# Reading a minibinder interface on Gll3034

The target is the Gll3034 protein of the cyanobacterium Gloeobacter, possibly just one domain of it.

Target sequence: MLPVIDTARLQLRPLVLADEDELCALWSDPEVVRYTSETPLAREVVQEMTRRWVQYNQHSGHGAWAIAVRESGAFAGYCFLRFLQETPDTELGYGLGKPFWGRGYMSETVRAVLDYGLGMGLTRIVAAAMPENVASWRVMERCGMRYEGIKEYKASSGKCYMDKYYAIESSFAAIGQTQP

The site spans a helix running through Glu44 to Tyr56, the loop before it, and nearby strands bearing Phe80, Glu91, Tyr161 and Asp163. It offers both hydrophobic and charged side chains to our 63-residue binder.

Starting binder: MSDYIFDLNDPEERKEYEEAVEKVAKKLKEIYTEEQLKDRRFFYFLFKLLGLPKNDLWDQLKK

In silico complex, binder last:
Amino acid sequence: MLPVIDTARLQLRPLVLADEDELCALWSDPEVVRYTSETPLAREVVQEMTRRWVQYNQHSGHGAWAIAVRESGAFAGYCFLRFLQETPDTELGYGLGKPFWGRGYMSETVRAVLDYGLGMGLTRIVAAAMPENVASWRVMERCGMRYEGIKEYKASSGKCYMDKYYAIESSFAAIGQTQP
Amino acid sequence: MSDYIFDLNDPEERKEYEEAVEKVAKKLKEIYTEEQLKDRRFFYFLFKLLGLPKNDLWDQLKK
């Protein structure tokens, strides 16, 4: 079961089906999706994603949080940890609504979520962002993730996409020790 | 190999998984243009958030 995580200014609470409207508003904003999907997400897609994330939250330690400002209760965005298929890695993803940018909320969120994930036994957490999404990959660096290089993708149209790839490892996995 | 929801070694869950992937692919084709769905960045973002294996979803979209 995904826990509530309290920070100085935020509450990270498990995503619920009722968050659909806030997520729709978030992913319909062209500025918010600029460096991810580039295309606003339709409500039907957001509804399916919300339903699947709520199901994720029933598994041990993987899932999605809504980010709420503690003082006002305002929905600010989302953060998730999801199990990657084919590897033991866990992927970190996140996004904030535009009114909440530039306040350090994303670093505050990511720091807390990484501490939680590594503390519960996840061995390696990874994240990726376009090089142009400087705010996103700087958050990764501030929160202790190490740069691991560029991954390049070529679309069938011939258009090339690149992601900066970051990771953080459990100290137990990095030194090969188990907990006593 | 399993999805986080389905045990693909169980024949009944494998069938449910295949139907879910097909249903999602049909819904995406109704909402988005073929050009949008061919955009690899958009598609990769969708499969991540939908929690489906990318190759299976991609194969259904190409039909």

Every reported effect rests on a prediction, and the structures too are computed rather than measured. Each candidate is made from, and compared with, the best design so far: the incumbent.

## The N-terminal loop and the end of helix 3

We begin with Y4I, R41F and L49S together. The binder's loop residue Tyr4 touches target Tyr56 and hydrogen-bonds to the backbone at His59. In binder helix 3, Arg41 forms a salt bridge with target Asp163, while Leu49 lies against target Trp27, Met49, Trp53 and Phe80. This variant's predicted binding underperforms the incumbent's, and it is dropped. No reliable pose emerges. Losing a charge pair and a hydrophobic anchor could both matter, but the replacements cannot be judged separately.

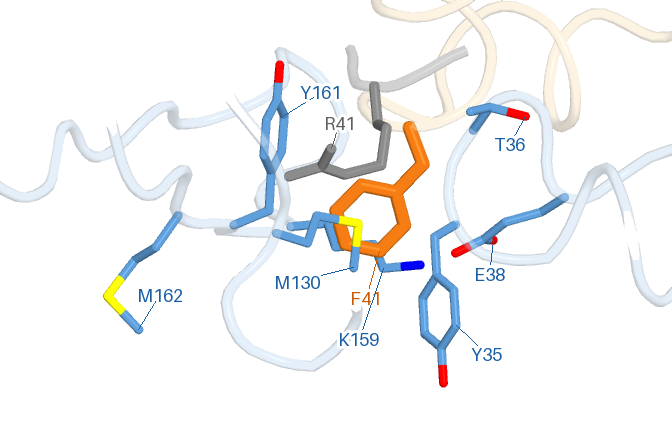
R41F near target Met130 and Tyr161, with the old side chain gray, the new one orange and target residues blue. The close-ups each come from a single predicted structure, whose polar contacts are dashed; the text counts only contacts that most of the models share.

Next, Y4F alone removes the hydroxyl from the ring beside target Tyr56. Under Y4F, predicted binding is essentially unaffected, so the incumbent stays. Phe4 touches target Tyr56 and Phe83, while the His59 bond and two binder links to target Arg52 disappear. The hydroxyl seems dispensable.

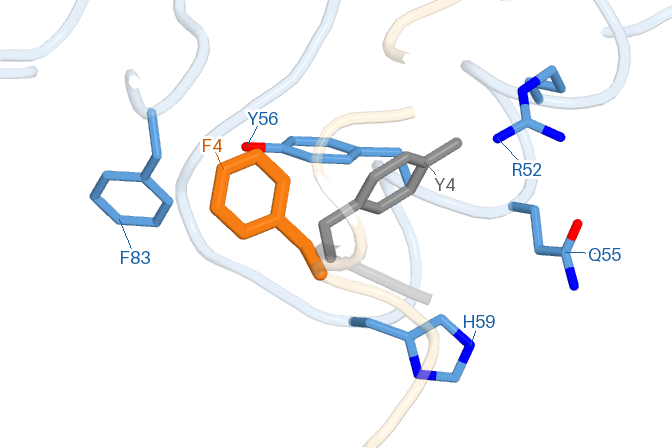
Y4F with target Tyr56, His59 and Phe83.

G51D puts an acid in the loop after helix 3, where Gly51 makes a backbone hydrogen bond with target Arg52. The change is about neutral for predicted binding and is not kept. Asp51 preserves that bond and adds a salt bridge to target Arg82. An exposed charge pair may barely repay the cost of displacing water.

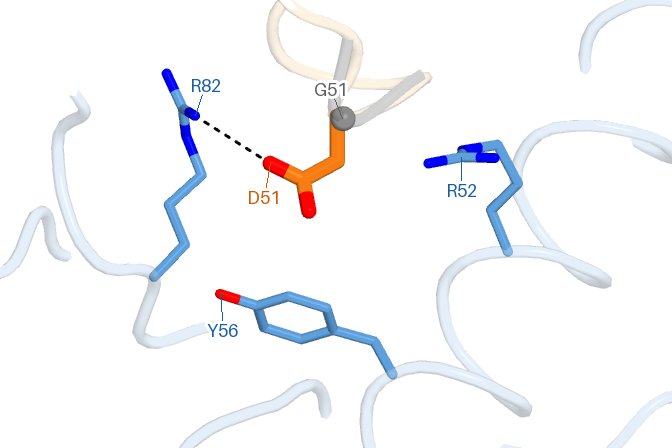
G51D with target Arg52, Tyr56 and Arg82.

L49M replaces the leucine nestled among target Trp27, Met49, Trp53 and Phe80. With this modification, computed affinity rises, and the candidate becomes the incumbent. The binder's new methionine reaches target Tyr78 and keeps the backbone hydrogen bond with Trp53, though it no longer packs against that residue. A longer, flexible, unbranched chain probably fits this aromatic pocket more comfortably.

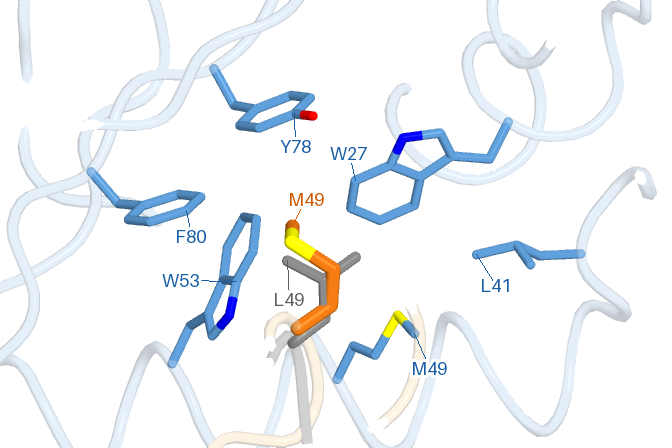
L49M among target Trp27, Met49, Trp53, Tyr78 and Phe80.

P53L alters a binder loop residue resting on target Gln85. The binder with P53L should bind more avidly than the incumbent, and takes its place. Leu53 still touches Gln85, while binder Phe45 gains contact with target Met49 and binder Met49 loses Tyr78. Removing proline's backbone constraint may let the neighboring helix settle differently.

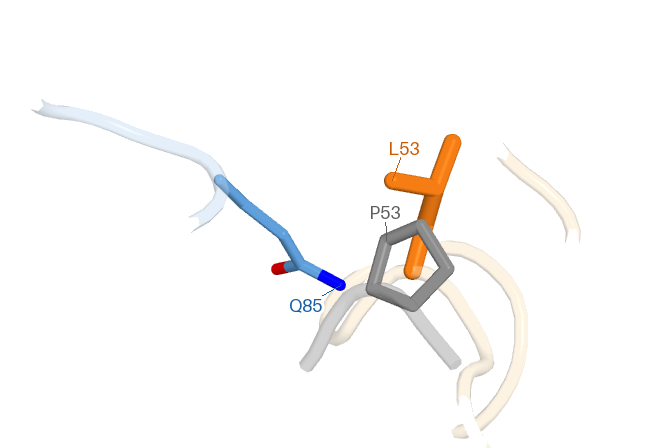
P53L beside target Gln85.

Y4F now returns on this background, where Tyr4 lies against target Tyr56 and Phe83. What Y4F does to predicted binding is strengthen it, so it joins L49M and P53L. Yet Phe4 only grazes Tyr56, and the contacts do not explain the gain. A replacement that was neutral earlier can evidently fare differently in a new context.

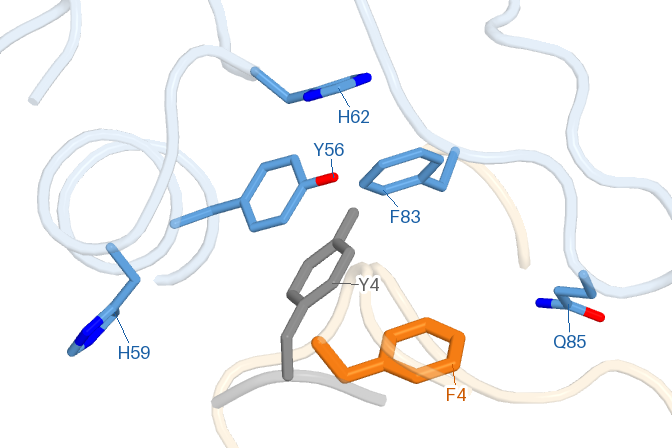
Y4F with target Tyr56, His59, Phe83 and Gln85.

## The start of helix 3 and the flanking contacts

The next candidate combines D3E, L28R and R41W. Binder Asp3 has no consistent partner at this stage, Leu28 in helix 1 touches target Val45, and Arg41 lies against target Glu38, Met130 and Tyr161 while pairing with Asp163. The variant's predicted binding falls far short of the incumbent's, and it is discarded without a dependable pose. Arginine may suit the valine poorly, and tryptophan cannot form the salt bridge, but neither effect is isolated.

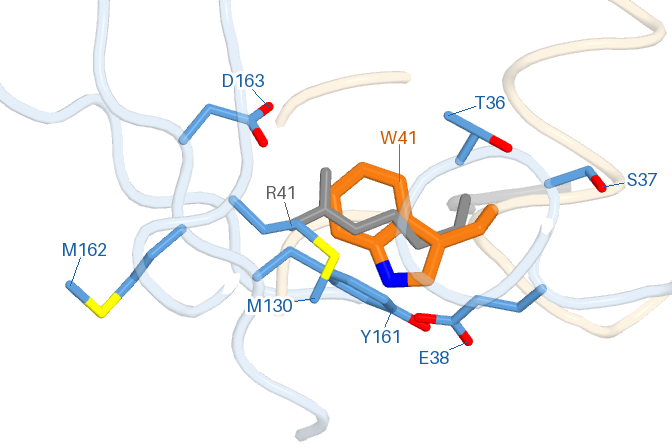
R41W laid onto the earlier design's pose, near target Glu38, Tyr161 and Asp163.

I5T makes the N-terminal loop more polar where Ile5 leans on target Arg52 and Gln55. Under I5T, modelled binding is about the same, and the incumbent stands. Thr5 retains only Gln55. Threonine branches at the beta carbon just as isoleucine does, so shape may count for more than hydrophobicity here.

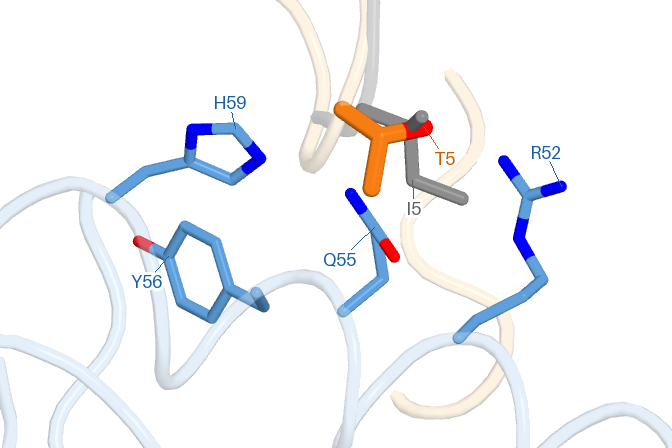
I5T with target Arg52, Gln55 and Tyr56.

I31Y, F42V and K54Y arrive together. Binder Ile31 in helix 1 contacts target Ala42 and Glu44, Phe42 in helix 3 covers target Ser37, Thr39 and Leu41, and Lys54 in helix 4 has a backbone hydrogen bond with target Gln85. The combination badly hurts predicted binding and is set aside. It cannot be placed with confidence. Crowding at position 31 or a gap at 42 might contribute, though this candidate cannot distinguish them.

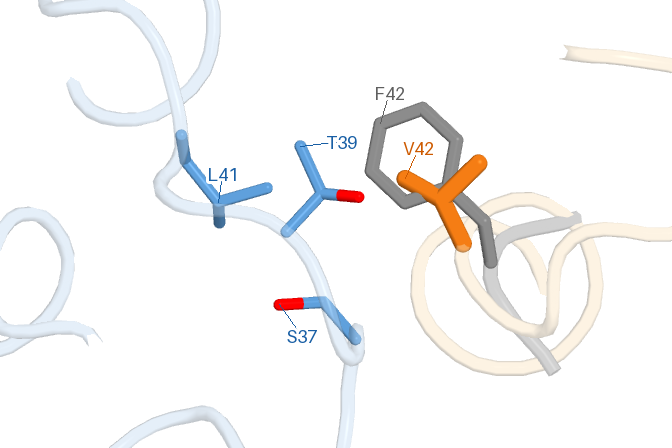
F42V with target Ser37, Thr39 and Leu41.

R41K, M49I and K54P change the binder's partner for target Asp163, its methionine in the aromatic pocket, and its backbone link to target Gln85. Computed affinity falls steeply, leaving the incumbent in place. The pose is again uncertain. Lysine keeps the charge but lacks arginine's flat hydrogen-bonding group, isoleucine is branched, and proline has no backbone NH; any of these could matter.

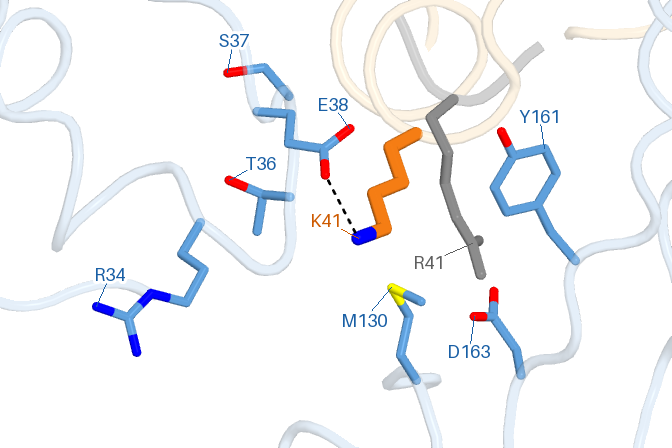
R41K near target Glu38, Met130, Tyr161 and Asp163.

F42V by itself removes the ring lying over target Ser37, Thr39 and Leu41. This binder should bind far less avidly than the incumbent, so Phe42 stays. Val42 merely brushes Ser37 and Thr39, and binder Tyr32 and Phe45 lose contacts too. The ring probably both covers the target loop and braces its own neighbors. This replacement alone could account for a large loss in the earlier triple.

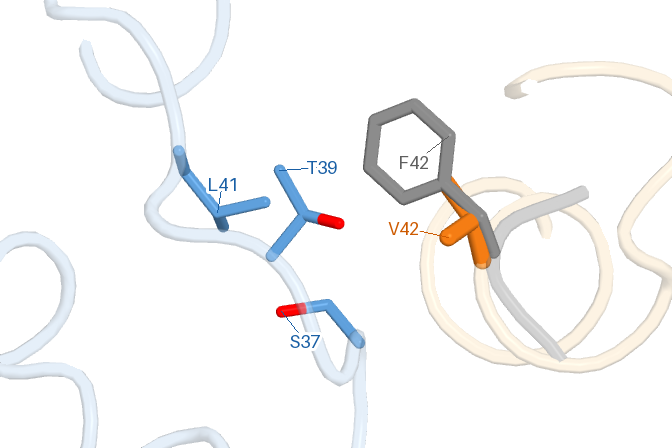
F42V beside the target loop residues Ser37, Thr39 and Leu41.

I5M puts a longer, unbranched chain at the binder position touching target Arg52 and Gln55. Its predicted effect is to weaken binding, and it is not retained. Met5 leaves both partners for target Tyr56, and new polar contacts from binder Arg40 and Arg41 do not compensate. Together with the threonine result, this suggests a preference for a compact, beta-branched residue.

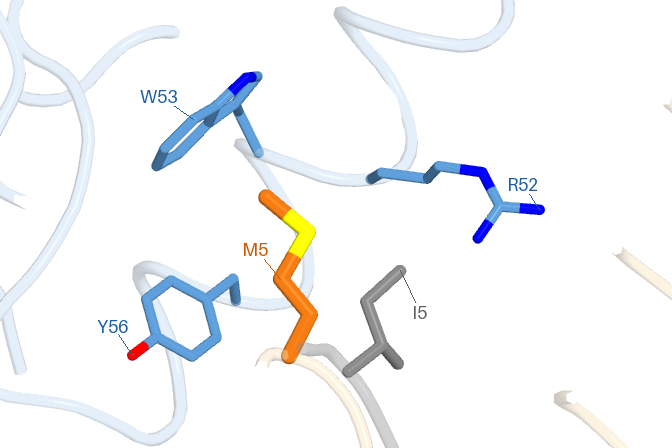
I5M with the old binder laid onto the new pose, near target Arg52, Trp53 and Tyr56.

## Helix 1 and the middle of helix 3

Another candidate carries V24I, E30K and Y44D. Binder Val24 in helix 1 touches target Glu48, whereas Glu30 in helix 1 and Tyr44 in helix 3 have no regular target partners. The variant is predicted to outperform the incumbent in binding, and all three replacements are carried forward. Ile24 still meets Glu48, Lys30 has no steady contact, and Asp44 just skims target Tyr153. Fuller packing or a better charge distribution could help, but the contacts single out no cause.

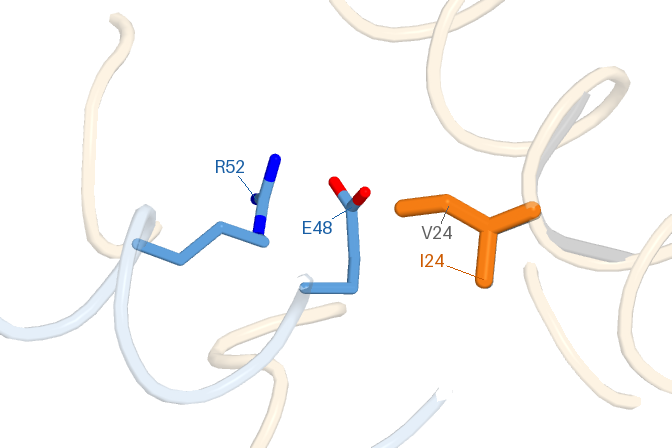
V24I with target Glu48 and Arg52.

F42V is tried on this new incumbent, where Phe42 still spans target Ser37, Thr39 and Leu41. Under F42V, predicted binding is much worse, and the candidate is rejected. Valine again hardly reaches the loop. Binder Leu28 loses target Val45, Phe45 loses target Met49, and Arg41 loses its hydrogen bond to the Met162 backbone. The need for a large side chain seems to hold across backgrounds.

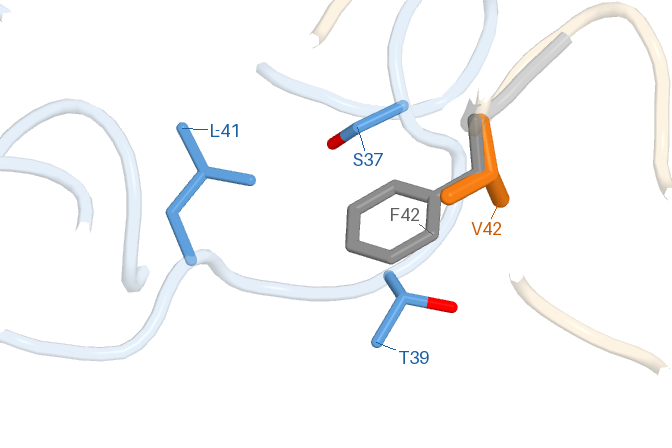
F42V near target Ser37, Thr39 and Leu41.

L46F enlarges a helix 3 residue that only lightly touches target Leu41, Val45 and Met49. The change greatly hurts modelled binding, so Leu46 remains. Phe46 does settle against Val45, but binder Leu28 loses that same partner, Phe4 loses target Arg52, and Arg41 loses the Met162 bond. The ring likely wedges the surfaces apart: light contact need not mean spare room.

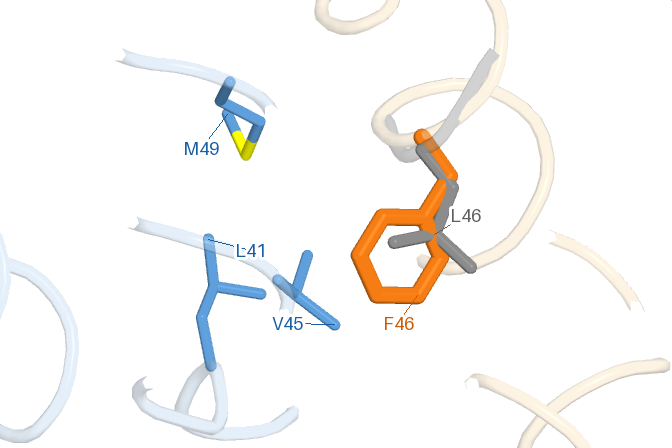
L46F with target Leu41, Val45 and Met49.

## The assembled interface

The best design carries Y4F, V24I, E30K, Y44D, L49M and P53L. It is predicted to bind far better than the starting binder, with a confidently modelled interface.

Final binder: MSDFIFDLNDPEERKEYEEAVEKIAKKLKKIYTEEQLKDRRFFDFLFKMLGLLKNDLWDQLKK

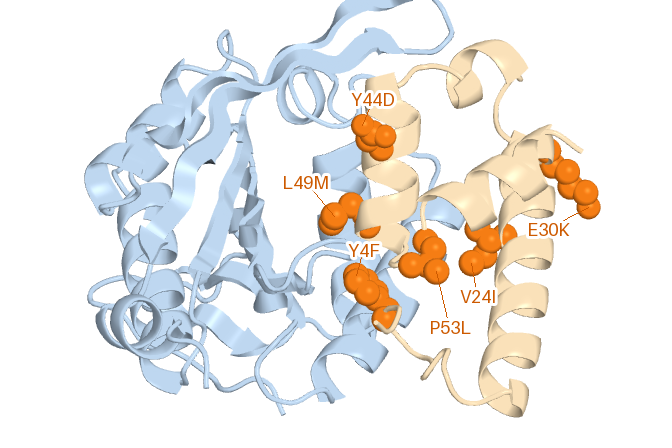
The whole final complex, with the target pale blue, the binder pale orange and side chains that differ from the start as orange spheres.

The predictions favor a binder built around helix 3. Position 42 needs a broad side chain, here phenylalanine, over the target's Ser37 to Leu41 loop, with binder Phe45 packed alongside. Position 49 prefers methionine to leucine among target Trp27, Met49, Trp53 and Phe80, while position 46 prefers leucine to a ring. Binder Arg41 pairs with target Asp163 and hydrogen-bonds to Tyr153 and the Met162 backbone. It is prudent to keep, although it was only ever replaced in combinations.

At the edges, the predictions favor phenylalanine at position 4 beside target Tyr56, at least with Met49 and Leu53 present in the binder. They also favor isoleucine or threonine at 5, and leucine over proline at 53 beside target Gln85. Ile24, Lys30 and Asp44 are supported only as a set.

The choices to avoid are valine at 42, phenylalanine at 46 and methionine at 5. An extra salt bridge from position 51 brings no predicted gain, and any new contact should be weighed against those it displaces.